# Designing a minibinder against Aquicella VirK

The target is the VirK protein from Aquicella, or possibly one domain of it.

Target sequence: MKIHSIGLKAAALVTGFISPVCMASQALTSYDQLLQALHQGDDVKAIVYFDKCVLKPLPGIKMLKAESDTGGTSTRINFSIFSHYKVKTDAGQERYVIATSNTILTEHAALGLVHAYGRLRVYEDNSAEFHAAYYDAKTYALKGGANYLCRISSGADDGAVVLKE

The starting binder is an 81-residue helical miniprotein: MTEKELEEFYNFVKKQVKKVLGEDNGEKFLEKLAKDDEESLKALAKQKLLRFGDDLDLDEKDVDEISDKFVKLAKKKLKEQ

Predicted structure:
């Protein structure tokens, strides 16, 4: 007689089915959906797939292999603290941005122990920028980093920034 | 990498940039890098080469050489416009 492991999984699924209007995590596919979710107090996380972004080096900073070798690499950043504000472009045009940032003490493959600063900016046209900067753990000297020009994914293989609530 | 493969790589990068930045802005971005910022253009080539040729057995010398050829090709195409 075989124990039915499907029955145990079905019991867990039945618990999920008892809440049929509650869907699992949903992808957000636009700036407008992101702003609406954040204003409703929802937890939103972003996964950024760097190989789908356009690399833009930081001025005066040598590009390291870790930042340029983006194949299969990603990061997660949460909108647990965010800001929504206007910025001016170089042409003087105002546009809205939703931004979140985080700094963590971590280890970089080439730089050792660093303060890793990550900032995600999402714009009204569904473009996005991820700014990575690595500061020396003792001196806070800027040691490395990159900008990544990206887009919000629409749910297809069309954008680097996957937003989920 | 052959001349044909380098052209295919160039077109792949151009397509990727236009997908992210849009047709006009992507074109202007590449033109500006080819004209004014060869270091950034080379860095972009290195980034995209790993995705383009992930089943190629490229070492660091190969990546650097192909990226230099990419920059030269991009500048050539700019002059031909």
């Amino acid at each position: 007689m075989k124990i039915h492991s499907i029955g145990l999984k079905a019991a867990a699924l039945v618990t999920g089915f008892i809440s049929p209007v509650c869907m699992a995590s949903q992808a957000l596919t636009s700036y407008d959906q992101l702003l609406q979710a954040l204003h409703q107090g929802d937890d939103v996380k972003a996964i950024v797939y760097f190989d789908k972004c356009v690399l833009k080096p930081l001025p005066g900073i040598k590009m390291l292999k870790a930042e340029s070798d983006t194949g299969g690499t990603s990061t997660r950043i949460n909108f647990s603290i965010f800001s929504h504000y206007k910025v001016k472009t170089d042409a003087g045009q105002e546009r809205y941005v939703i931004a979140t940032s985080n700094t963590i003490l971590t280890e970089h493959a080439a730089l050792g122990l660093v303060h890793a600063y990550g900032r995600l900016r999402v714009y009204e046209d569904n473009s996005a920028e991820f700014h990575a900067a690595y500061y020396d753990a003792k001196t806070y000297a800027l040691k490395g980093g990159a900008n990544y020009l990206c887009r919000i994914s629409s749910g297809a293989d069309d954008g680097a920034v996957v937003l989920k609530e | 990498m052959t001349e044909k493969e380098l052209e295919e790589f160039y077109n792949f990068v151009k397509k990727q940039v236009k997908k992210v930045l849009g047709e006009d802005n992507g074109e202007k971005f590449l033109e500006k890098l080819a004209k004014d910022d060869e270091e950034s253009l080379k860095a972009l080539a290195k980034q995209k080469l790993l995705r383009f040729g992930d089943d190629l057995d490229l070492d660091e010398k190969d990546v650097d050489e192909i990226s230099d050829k990419f920059v030269k090709l991009a500048k050539k195409k700019l002059k031909e416009q």

The site on VirK includes a stretch from F50 to P57, which runs from a helix through a short strand into a loop. It also takes in S68 to T70 and the strand residues L149, C150 and R151. Nothing here is measured: every structure and outcome is a computed prediction.

Each variant is built on and compared with the parent sequence, meaning the best design up to that point.

## 1. What does K48E+R51Y do?

Predicted binding is sharply reduced. In the parent sequence, K48 on binder helix 3 hydrogen-bonds to the target backbone at D51 and C53, while R51 bonds to the backbone of target D51 and rests against that residue. The variant has no reliable docking position. Losing positive side chains and adding a negative one near an aspartate is plausibly costly, though neither mutation can be singled out.

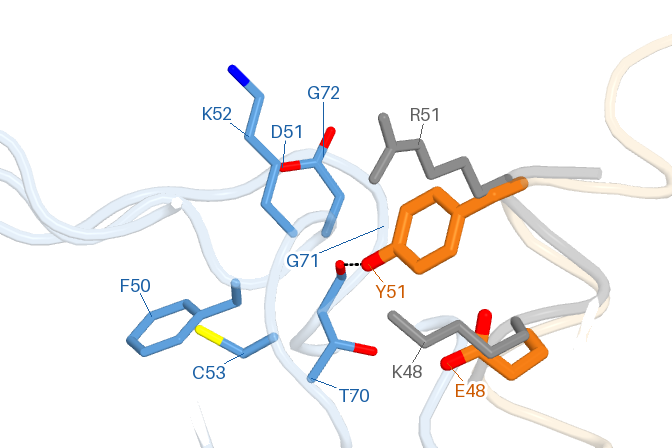
Binder mutations K48E+R51Y near target D51, K52 and C53, with old side chains gray, new ones orange and target residues blue. The close-ups each come from a single predicted structure, whose polar contacts are dashed; only those that persist from model to model count as bonds in the text.

## 2. How does G53V fare?

It improves predicted binding and joins the parent sequence. Binder position 53 lies in a loop, where neither glycine nor valine keeps contact with VirK. Elsewhere, binder Q47 gains a hydrogen bond to target T70. Valine is less flexible than glycine, so it may help by steadying the end of helix 3.

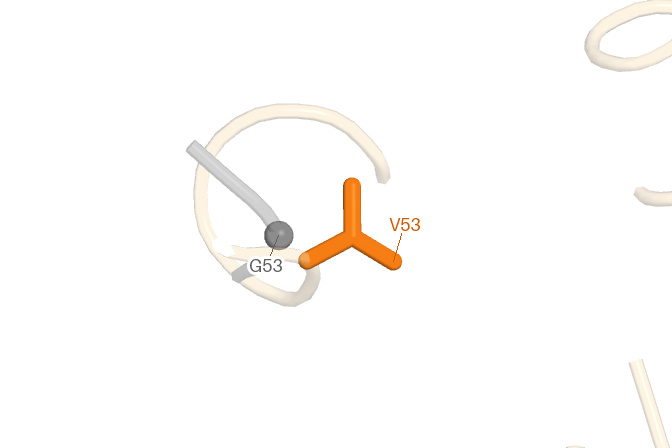
Binder mutation G53V, with no target residue close enough to draw.

## 3. What happens with V17W+V20Y?

Predicted binding is greatly reduced. On binder helix 1, W17 still touches target V54, as the valine does. Y20, however, trades the contacts with target V54 and C150 for K52 and D157 to G159, including a hydrogen bond to D157.

Binder K19 gains a salt bridge to D157, but binder Q47 loses its hydrogen bond to target T70, and R51 its bond to the backbone of target D51. The bulky rings may shift the binder enough to disturb helix 3.

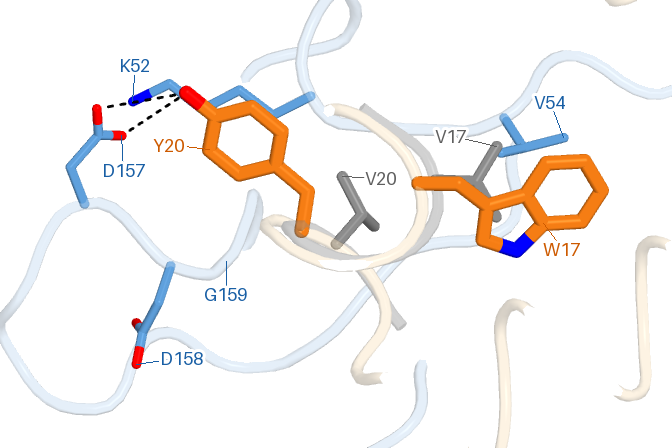
V17W+V20Y near target K52, V54 and D157 to G159, with the old binder laid onto the new pose.

## 4. What follows from L44E+R51L?

The pair strongly reduces predicted binding. In the parent's helix 3, L44 lies against target V54 and R51 bonds to the backbone of target D51. No dependable complex emerges for the variant. Glutamate brings charge to a hydrophobic contact, and leucine's side chain cannot hydrogen-bond, so either could be responsible.

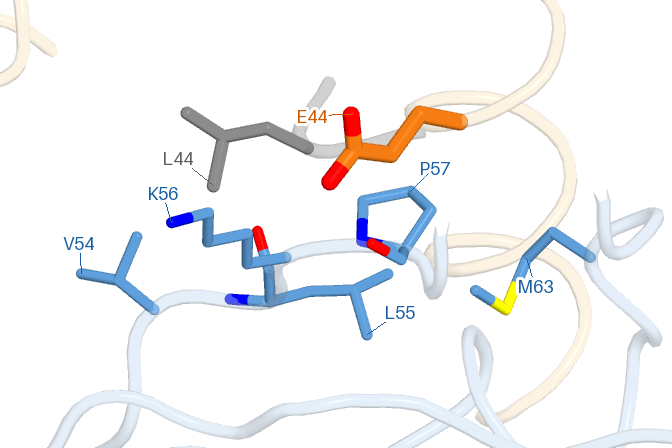
L44E near target V54 to P57, with the variant laid onto the earlier design's pose.

## 5. How does L21I+L50K compare?

Predicted binding is reduced. On binder helix 3, K50 turns leucine's glancing contact with target D69 into a salt bridge, and on helix 1, I21 keeps the contact with target L149. Nearby packing rearranges: binder F29 loses target L149 while V20 gains it, L44 loses target V54, and A43 moves from target P57 to M63. This disturbance may outweigh the new charge pair.

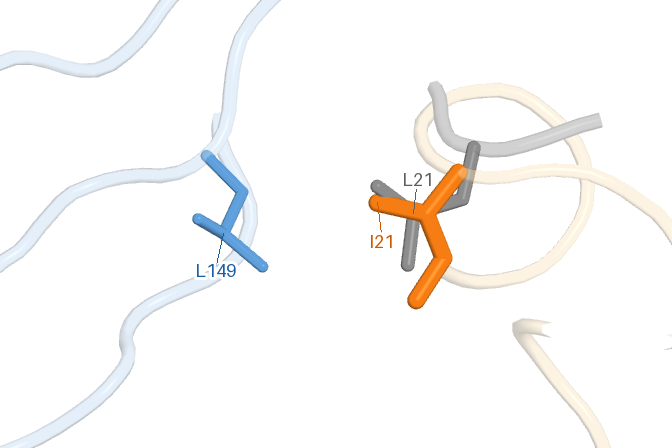
Binder mutation L21I beside target L149.

## 6. What does L21I+F29V do?

Here predicted binding is heavily reduced. The parent's L21 meets target L149, and F29 on helix 2 spans target V54 and L149. The variant cannot be placed on VirK with confidence. A much smaller valine and a differently branched isoleucine probably cover this hydrophobic patch poorly.

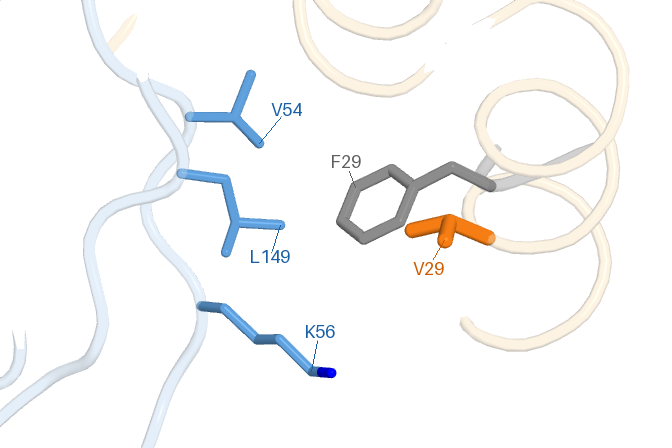
Binder mutation F29V near target V54, K56 and L149.

## 7. What happens with L21F+S67A?

Predicted binding is improved, and both mutations are carried forward. Where leucine touches only target L149, binder F21 also reaches V54. Position 67 on binder helix 4 has no lasting target contact before or after, and binder S40 loses its contact with target P57. The ring's broader hydrophobic coverage is a likely explanation, although alanine may also stabilize its helix.

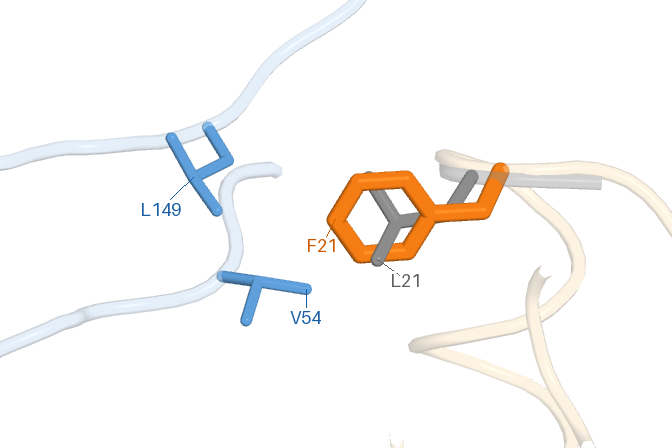
Binder mutation L21F beside target V54 and L149.

## 8. How does L50N+R51N fare?

Predicted binding is about unchanged, so the parent sequence stays. Binder N50 hydrogen-bonds to target D69, which leucine only grazes. N51 gives up arginine's bond to the backbone of target D51 and merely brushes D51 and G71. The gain may offset the loss, and in this pairing at least, arginine is replaceable.

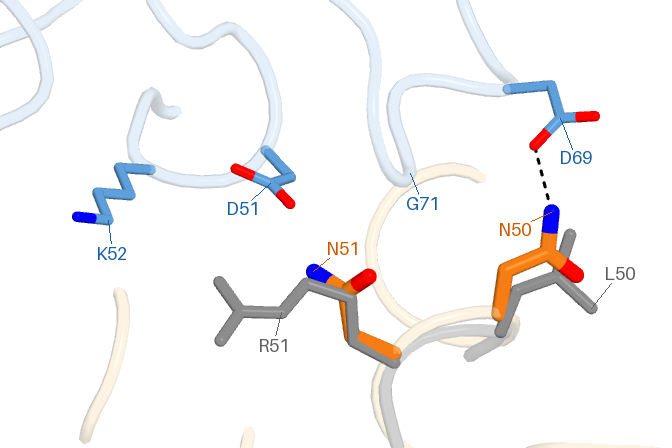
Binder mutations L50N+R51N near target D51, K52, D69 and G71.

## 9. What is the effect of Q16E?

It leaves predicted binding essentially unchanged and is not kept. Both side chains, on binder helix 1, only skim target D51, perhaps too lightly for the added negative charge to matter.

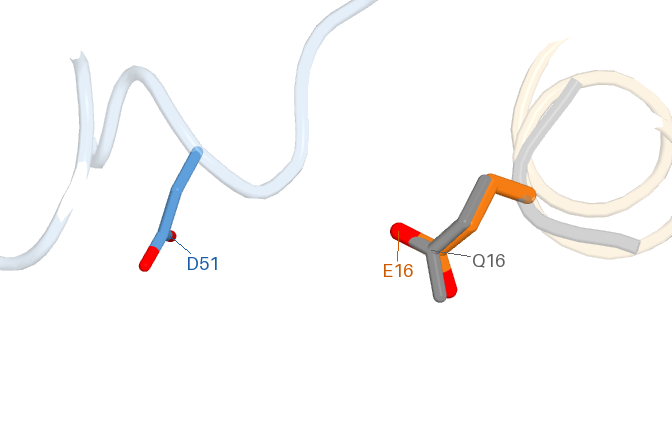
Binder mutation Q16E near target D51.

## 10. What follows from E3D+F29Y?

This variant improves predicted binding and becomes the parent sequence. Binder Y29 covers target V54 and L149 just as phenylalanine does, while position 3 on helix 1 has no steady target contact in either form. Tyrosine preserves the aromatic ring and adds a hydroxyl, but the contacts do not explain the gain.

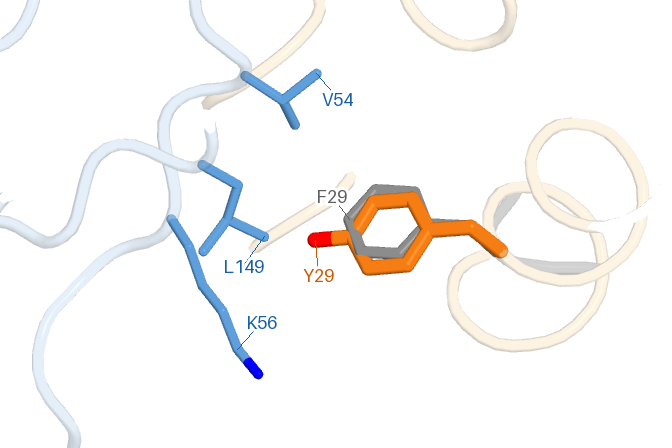
Binder mutation F29Y near target V54, K56 and L149.

## 11. How does A43L+R51Y compare?

Predicted binding is severely reduced. On the parent's helix 3, A43 sits against target P57, and R51 now forms a salt bridge with target D51. The variant has no convincing bound arrangement. Leucine may crowd the proline, and tyrosine cannot supply the positive charge. R51Y also appears in variant 1, which casts suspicion on it without isolating it.

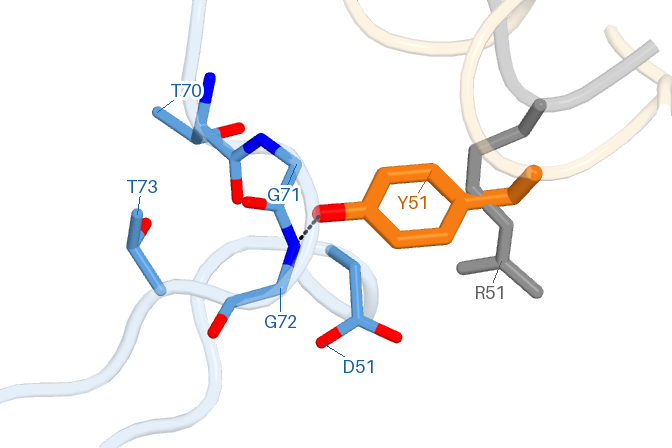
Binder mutation R51Y near target D51 and T70 to T73.

## 12. What does E27I do?

Predicted binding is roughly unchanged, and the parent sequence stands. Neither side chain at this position on binder helix 2 engages VirK consistently, so the added hydrophobic surface appears to have no partner there.

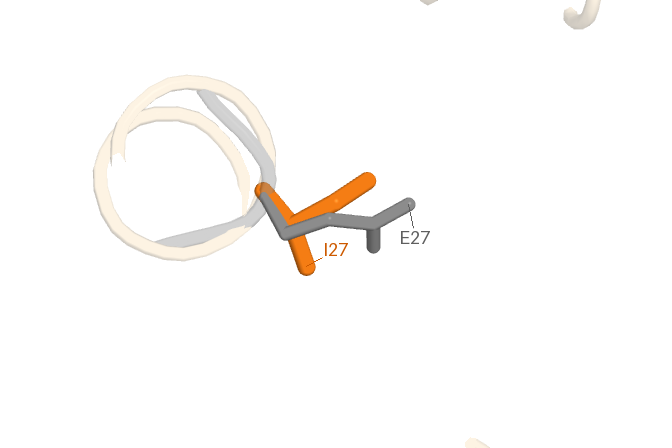
Binder mutation E27I, with no target residue near enough to show.

## 13. What happens with F21Q+L50M?

The variant shows greatly reduced predicted binding. Binder F21 packs against target V54 and L149, whereas Q21 only grazes L149. M50 loses leucine's faint contact with target D69, and binder V20 picks up target L149. Replacing a ring with a polar amide at the hydrophobic patch seems the likelier cause, though methionine may contribute.

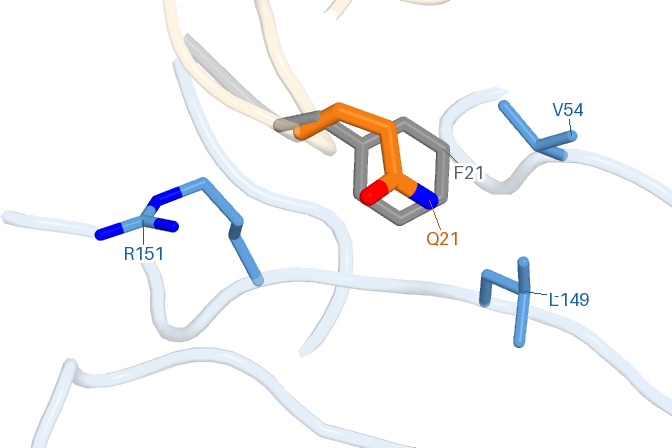
Binder mutation F21Q near target V54, L149 and R151.

## 14. How does L49Y+L56K fare?

With predicted binding about unchanged, neither mutation is kept. Binder position 49 on helix 3 and position 56 in a loop make no persistent contact with VirK before or after, which may explain their tolerance.

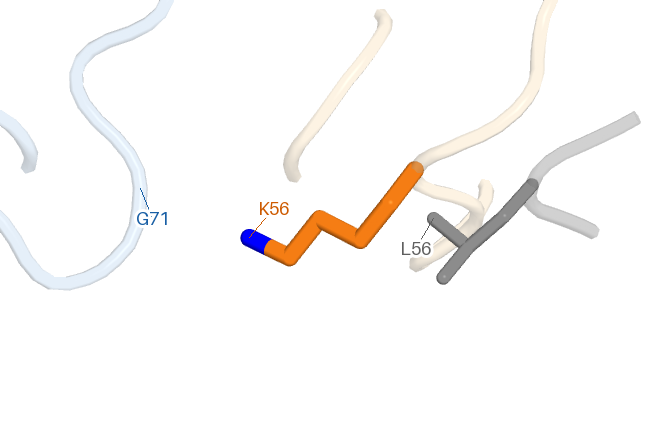
Binder mutation L56K near target G71.

## 15. What is the effect of K42F?

Predicted binding remains much the same, and the parent sequence is retained. Although binder position 42 lies on helix 3, neither lysine nor phenylalanine holds a target contact there.

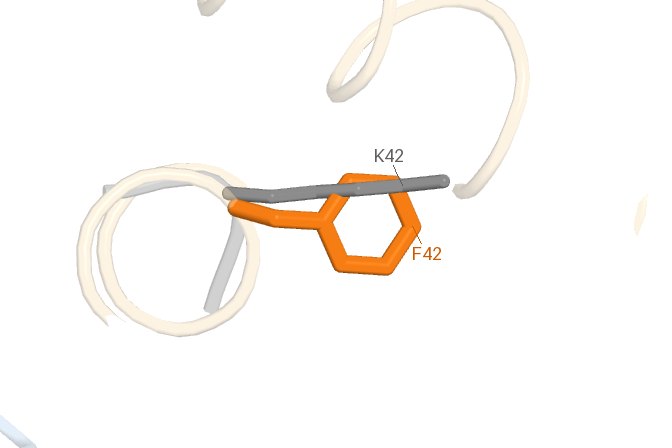
Binder mutation K42F, with no target residue within drawing range.

## The final design and what VirK wants

The best design is variant 10, carrying E3D+L21F+F29Y+G53V+S67A. Its predicted binding is greatly improved over the start, and its interface is modelled with confidence.

Final sequence: MTDKELEEFYNFVKKQVKKVFGEDNGEKYLEKLAKDDEESLKALAKQKLLRFVDDLDLDEKDVDEIADKFVKLAKKKLKEQ

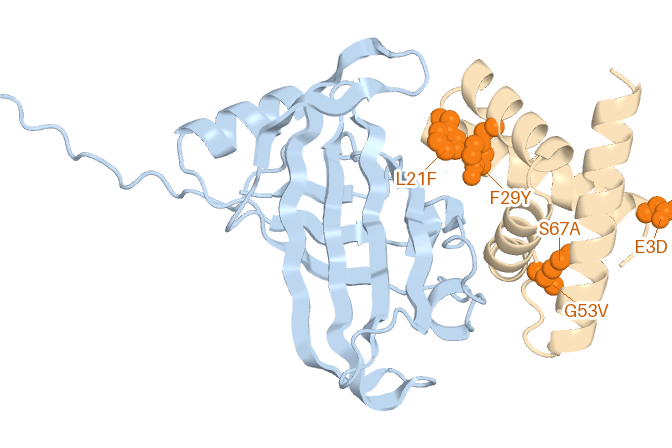
The whole final complex, with the target pale blue, the binder pale orange and side chains that differ from the start as orange spheres.

The predictions favor close hydrophobic coverage of target V54 and L149, with aromatic rings at binder positions 21 and 29 spanning both. Around them, binder L44 meets V54, a compact V20 fits against V54 and C150 with a backbone hydrogen bond to target R151, and a small A43 rests on target P57.

They also favor hydrogen-bonding side chains along helix 3. Binder Q47 bonds to target T70 and the backbone of F50, C53 and L55, though no variant tests replacing it. K48 bonds to the target backbone at D51 and C53, and R51 pairs its positive charge with target D51. Asparagine is tolerated at binder position 51 alongside L50N.

The mutations to avoid are inferred from paired changes: bulky rings at binder positions 17 and 20, isoleucine or glutamine at 21, a small residue at 29, a larger one at 43, negative charge at 44 or 48, and leucine or tyrosine at 51. In these predictions, a new salt bridge does not rescue a variant that disturbs the existing packing or hydrogen bonds.